Tuning a minibinder against an Entamoeba bZIP protein

The target is a bZIP domain-containing protein from Entamoeba, and the sequence used here may be just one domain of it. The site runs along a long helix where hydrophobic and charged side chains mingle, then continues over a further helical stretch into a largely hydrophobic tail.

Target sequence: MSKIEFRCYLKEVKKREMPLSQQEILLIKKIDKRIRNKETVRKSKKRFKEDFVFEKEQYEILYHKYQEVKQKNLEIIKLLEQCGHSNNTVCQLKDQMNNLNHNFVQFEI

The starting minibinder has 93 residues and three helices: MTPMEMLKAQEEIQDRIIELAEKGDLSEEDIEEFKREVSELRRKQKEFNEKAEELKREREEAFRRLVEEEGYSPEEASHIVRRIMKVKLGLNQ

All structures and outcomes here are computed, and none has been checked by experiment. In each round, a script makes one swap in the reference, meaning the best design so far.

Q: What does R42K do? In the binder's second helix, Arg42 rests against the target's Leu100.

A: The swap is predicted to be helpful, and it joins the reference. Lys42 still meets Leu100. Elsewhere, binder Phe48 picks up target Val105, while some packing on target Ile109 and Glu55 disappears. Lysine keeps the positive charge and a flexible hydrocarbon stem suited to a leucine neighbour, but the contacts do not explain the gain.

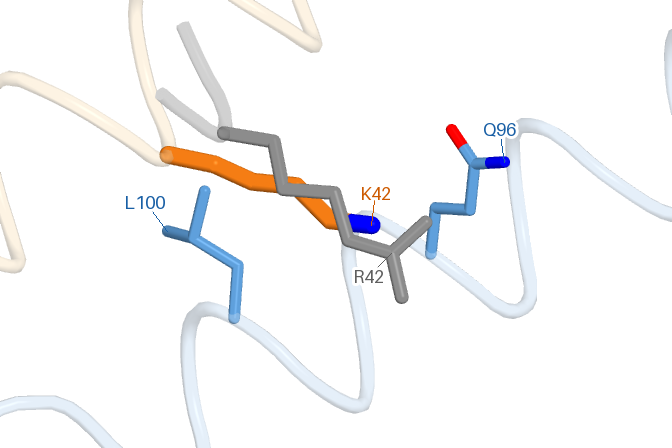
R42K, with the old side chain in gray, the new one in orange and target Gln96 and Leu100 in blue. Here and below, any dashes link polar atoms that lie close in one sampled model; the description keeps to bonds found in a majority of the models.

Q: What about K8D, a charge reversal in the first helix? Binder Lys8 has no regular partner on the target.

A: This is predicted to be harmless, with no real gain, so the reference keeps lysine. Asp8 forms a salt bridge with target Lys65. Such pairs often add little at a surface, where water already accommodates both charges, and that may apply here.

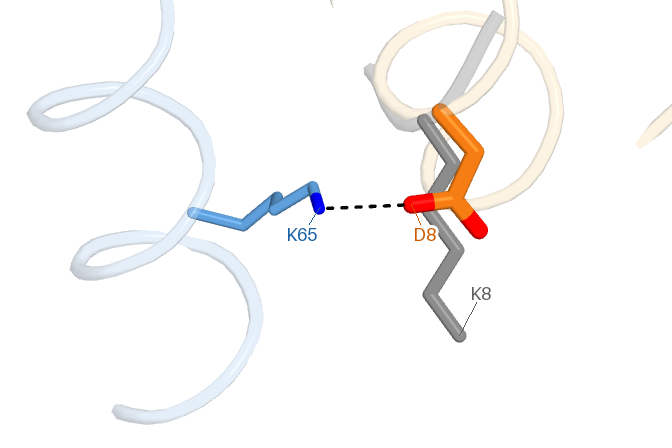
K8D beside target Lys65.

Q: How does M4P fare? Near the start of the binder's first helix, Met4 lies against target Ile61, Leu62 and Lys65.

A: Proline is predicted to be harmful and is dropped. Pro4 reaches only Leu62, and its neighbour Pro3 loses touch with that same leucine. The compact ring probably cannot cover the hydrophobic surface that methionine spans, and consecutive prolines may also reshape the start of the helix.

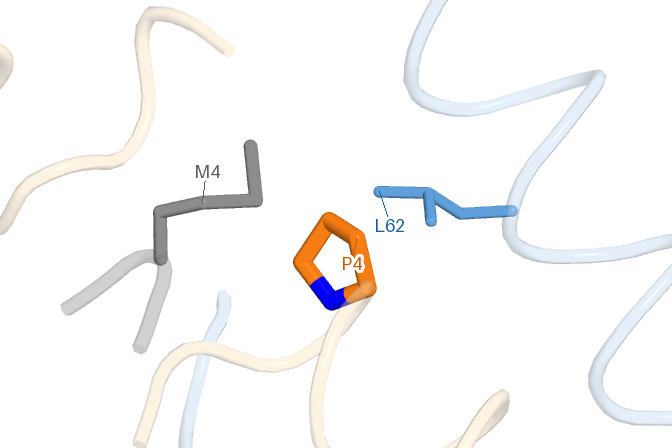
M4P near target Leu62, with the old binder laid onto the new pose.

Q: What follows from L41P? Binder Leu41, within the second helix, nestles against target Met97 and Leu100.

A: The change is predicted to be severely harmful, so leucine stays. Pro41 makes no lasting contact, and the binder adopts a different pose. Proline lacks the backbone hydrogen needed for helical hydrogen bonding, so the likely cost is a distorted helix on top of the lost hydrophobic packing.

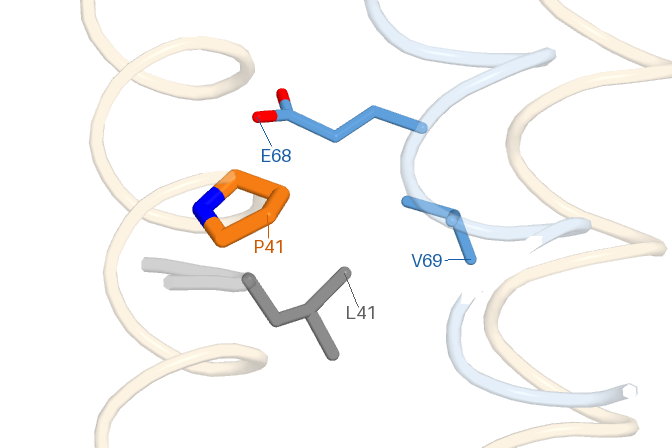
L41P with target Glu68 and Val69, the old binder overlaid on the new pose.

Q: What happens with E11M? Glu11, in the binder's first helix, forms salt bridges with target Lys65 and Lys72 and leans on the latter, but also sits near the like-charged Glu68.

A: Methionine is predicted to be harmless but no better, and is not adopted. It lies across target Lys65, Glu68, Val69 and Lys72. Broader packing and relief from charge repulsion plausibly make up for the missing salt bridges.

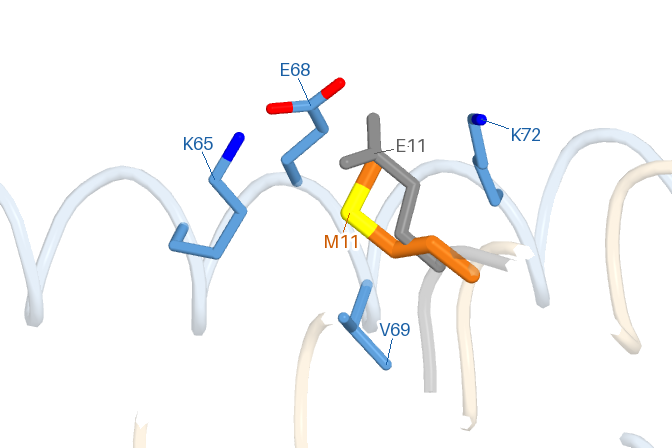
E11M among target Lys65, Glu68, Val69 and Lys72.

Q: How about I80V in the third helix? Binder Ile80 makes no consistent contact with the target.

A: The result is level: the swap is predicted to be harmless, and the reference stands. Val80 has no steady partner either. Farther off, binder Ala52 and Leu55 meet target Ile109, and binder Lys56 forms a salt bridge with target Glu108, without an overall benefit.

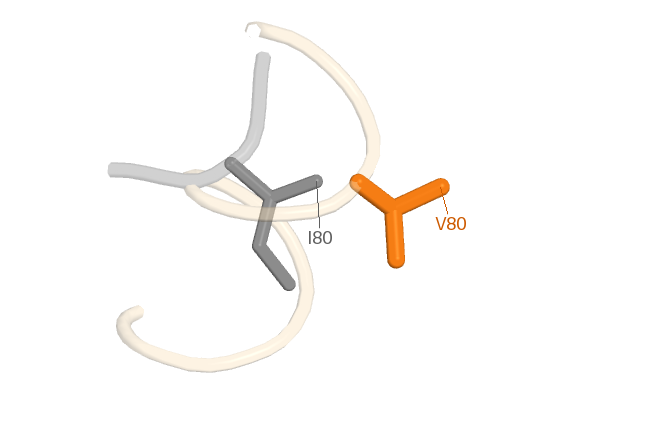
I80V, with the old binder laid onto the new pose and no target residue near enough to draw.

Q: What comes of E70T? Glu70 belongs to the binder's second helix and has no settled target contact.

A: It is predicted to be harmless, though without an advantage that would carry it forward. Thr70 also finds no partner. The pose shifts, and binder Leu91 leaves target Gln58. The negative charge at position 70 appears to matter little to this interface.

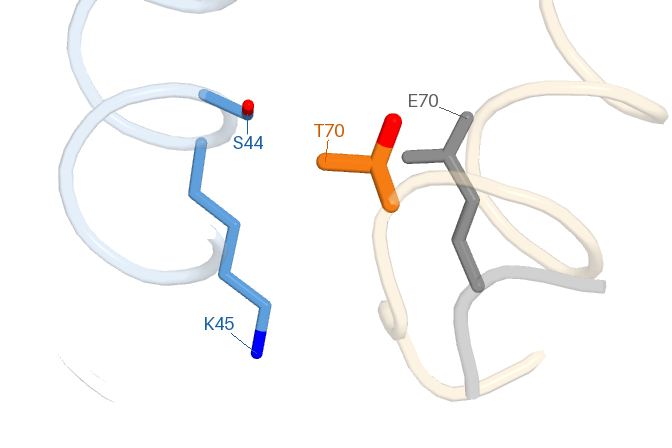
E70T with target Ser44 and Lys45.

Q: What is the effect of R82K? In the current reference, Arg82 of the third helix does not reliably touch the target.

A: The design fares about the same, so this swap is predicted to be harmless and is left out. Lys82 lies against target Glu55, while binder Leu89 loses target Tyr59. The charge is conserved, and the small packing changes may cancel.

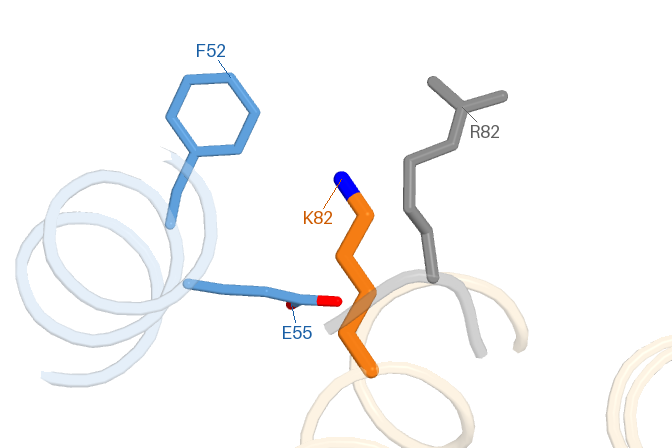
R82K near target Phe52 and Glu55, the old binder overlaid on the new pose.

Q: Where does A52V lead? Binder Ala52, in the second helix, only grazes Val105 in the target's tail.

A: Valine is predicted to be helpful, and the reference now carries it along with Lys42. Val52 fits against target Val105, Phe107 and Ile109. Binder Glu53 also reaches Val105, and hydrogen bonds appear from binder Gln45 to target Asn73 and from binder Lys56 to the backbone of target Gln106. Binder Leu89 loses target Tyr59. The added methyl groups probably fill space beside the hydrophobic tail, helping it settle along the helix.

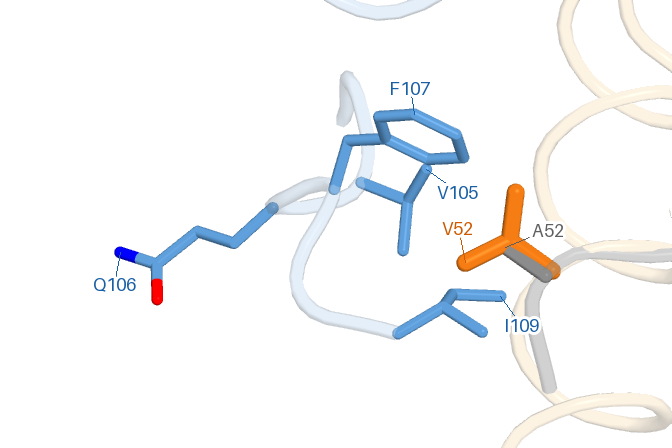
A52V with target Val105, Gln106, Phe107 and Ile109.

Q: What does E11Y bring? It replaces the binder glutamate that pairs with target Lys65 and Lys72, close to Glu68.

A: This swap is predicted to be harmful, and Glu11 remains. Tyr11 touches both lysines but cannot form salt bridges. Binder Gln45 loses its bond to target Asn73, and binder Arg59 lets go of target Glu108 and Ile109. Since methionine is tolerated in the earlier reference, lost charge alone is an unlikely explanation. The rigid ring may be less able to compensate, as it lacks methionine's packing on Glu68 and Val69.

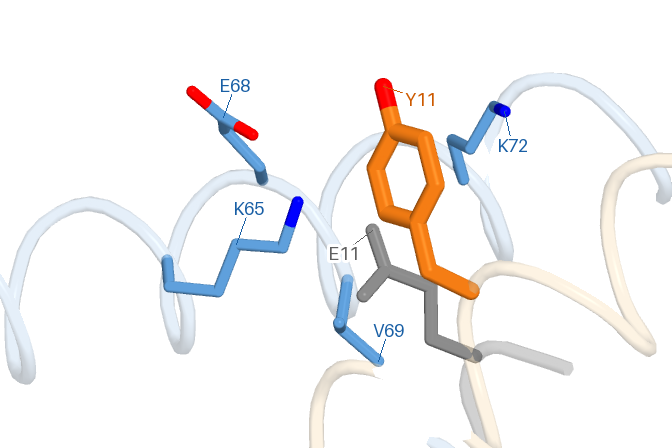
E11Y among target Lys65, Glu68, Val69 and Lys72.

Q: How does the design respond to F34I? Phe34, in the binder's second helix, contacts target Leu80 and Leu93.

A: With little overall change, isoleucine is predicted to be harmless, and the reference keeps phenylalanine. Ile34 retains only Leu93, while binder Ile31 gains target Val90. The hydrogen bonds to target Asn73 and Glu108 drop out, suggesting that neither is essential. A smaller hydrophobic side chain seems adequate here.

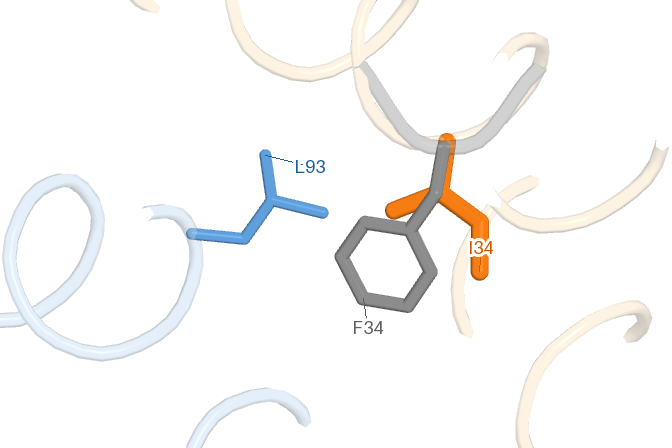
F34I beside target Leu93, with the old binder laid onto the new pose.

Q: And L7Q? Binder Leu7 sits in the first helix against target Lys65, Tyr66 and Val69.

A: Glutamine is predicted to be very harmful and is rejected. Gln7 keeps Lys65 and Tyr66 and hydrogen-bonds to the backbone of target Leu62, but gives up Val69. The pose shifts: binder Phe34 gains target Ile76, binder Met4 loses target Ile61, and binder Glu11 loses its bridge to Lys65 and its packing on target Lys72. A polar amide probably suits this hydrophobic patch poorly, even with a hydrogen bond available.

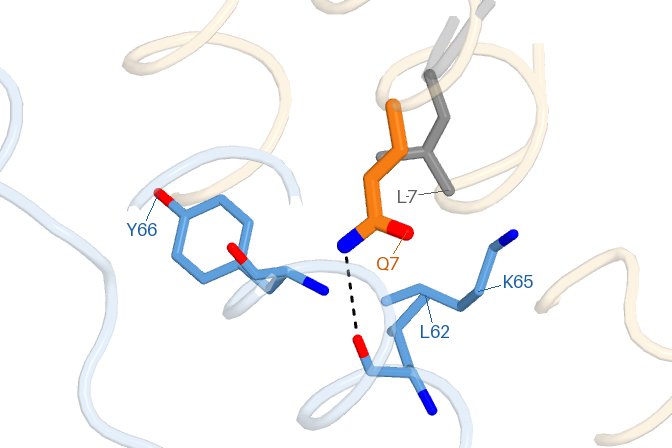
L7Q with target Leu62, Lys65 and Tyr66, the old binder overlaid on the new pose.

Q: What does H79R change? In the reference, His79 of the third helix has no stable contact with the target.

A: Very little changes, so the swap is predicted to be harmless and is not retained. Arg79 likewise lacks a steady partner, which presumably leaves its length and positive charge unused.

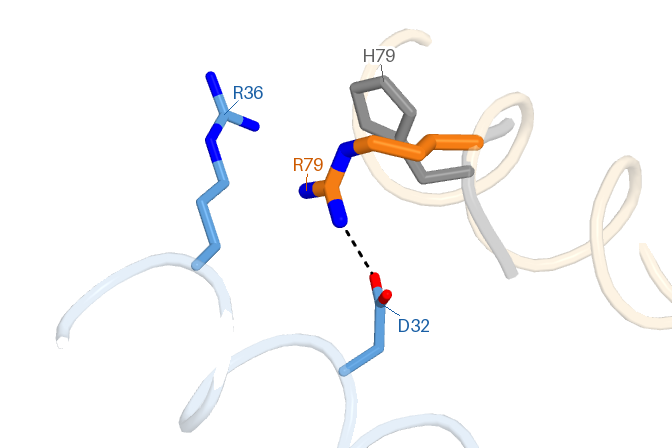
H79R with target Asp32 and Arg36, the old binder laid onto the new pose.

Q: How does P3V turn out? Pro3, at the start of the binder's first helix, touches target Leu62.

A: Valine is predicted to be harmless, roughly matching the reference without replacing it. Val3 keeps Leu62 and adds target Phe107. Binder Leu89 also gains Leu62, while binder Leu91 loses target Tyr59. Either small nonpolar residue seems to serve at this position.

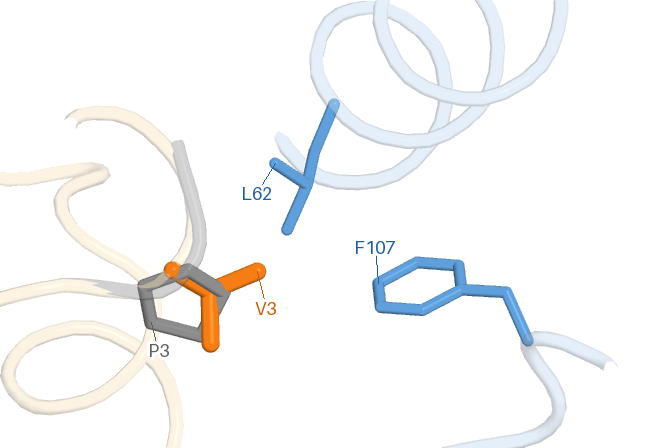
P3V near target Leu62 and Phe107.

Q: What about Q10I? Binder Gln10, in the first helix, leans on target Val69.

A: The two designs come out about even: the swap is predicted to be harmless, and glutamine stays. Ile10 maintains the Val69 contact, and binder Val38 gains target Gln96. This suggests that the position needs packing surface more than it needs an amide.

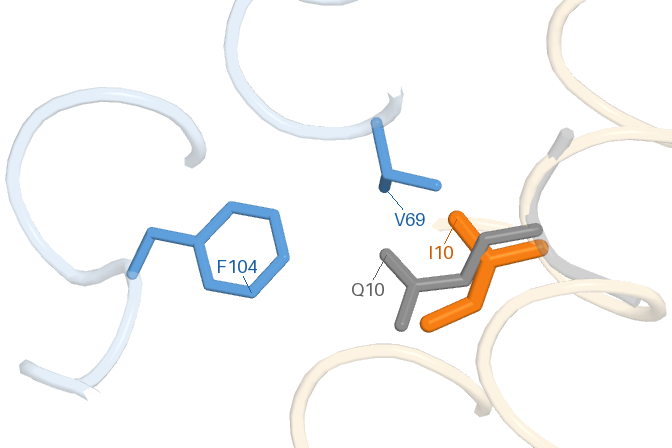
Q10I with target Val69 and Phe104.

Q: What results from N49F? Asn49, in the binder's second helix, hydrogen-bonds to the backbone of target Asn103 and Val105 and rests against Phe104 and Val105.

A: Phenylalanine is predicted to be harmful, so the reference is unchanged. The ring touches target Tyr66, Asn103, Phe104 and Phe107, but the backbone bonds are gone. The pose shifts, bringing new packing on target Tyr59, Leu62 and Gln96, while binder Val38, Gln45 and Phe48 lose target Leu93, Asn73 and Phe104, respectively. Asparagine likely holds the tail's exposed backbone in a way that an aromatic ring cannot.

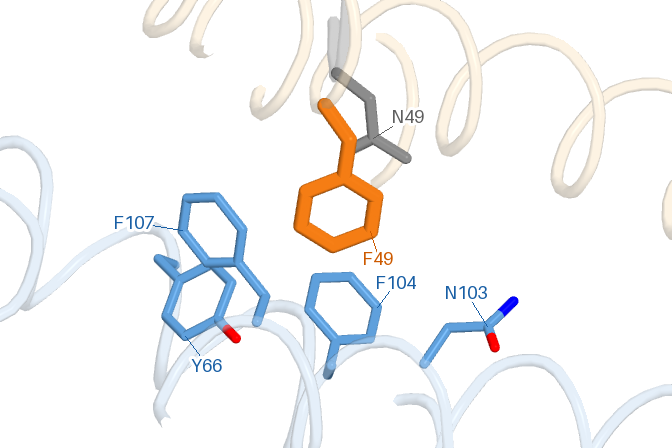
N49F with target Tyr66, Asn103, Phe104 and Phe107, the old binder overlaid on the new pose.

Q: What does Q10A do? It replaces the first-helix glutamine that lies against target Val69.

A: Alanine is predicted to be harmful and is discarded. Ala10 scarcely reaches Val69. Although some packing appears elsewhere, binder Phe48, Val52 and Lys56 lose their respective contacts with target Phe107, Val105 and Gln106. Given that isoleucine is tolerated, the likely problem is a side chain too short to span the gap.

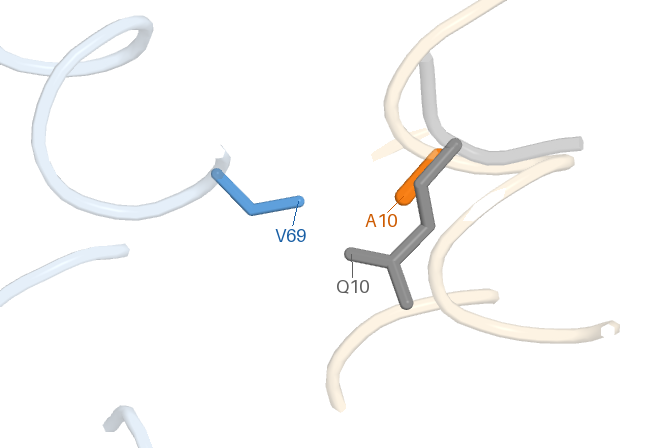
Q10A beside target Val69, with the old binder laid onto the new pose.

The best design combines R42K and A52V. It is predicted to be far better than the start, and its interface is modelled with confidence.

Final sequence: MTPMEMLKAQEEIQDRIIELAEKGDLSEEDIEEFKREVSELKRKQKEFNEKVEELKREREEAFRRLVEEEGYSPEEASHIVRRIMKVKLGLNQ

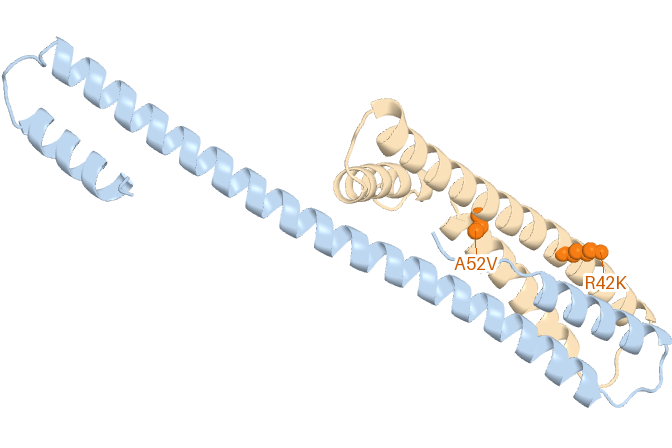
The whole final complex, with the target in pale blue, the binder in pale orange and the side chains changed by R42K and A52V as orange spheres.

So what does this target want? Along its long helix, the predictions favor a largely hydrophobic binder face: methionine at position 4 against target Ile61 and Leu62, leucine at 7 against Tyr66 and Val69, and enough bulk at 10, whether glutamine or isoleucine, to reach Val69. Position 11 accepts glutamate or flexible methionine beside the target's lysines. On the next helical stretch, they favor phenylalanine or isoleucine at 34 against target Leu93, with leucine at 41 and lysine at 42 against Leu100. Binder Gln14, Ile18, Gln45 and Phe48 also line the modelled interface, though no swap tests them.

At the target's tail, the predictions favor asparagine at 49 to bond with the backbone and valine at 52 to fit among the hydrophobic side chains. The swaps tried in the third helix offer no gain. The choices they disfavor are proline at 4 or 41, polar glutamine at 7, alanine at 10, and the aromatic rings of tyrosine at 11 and phenylalanine at 49.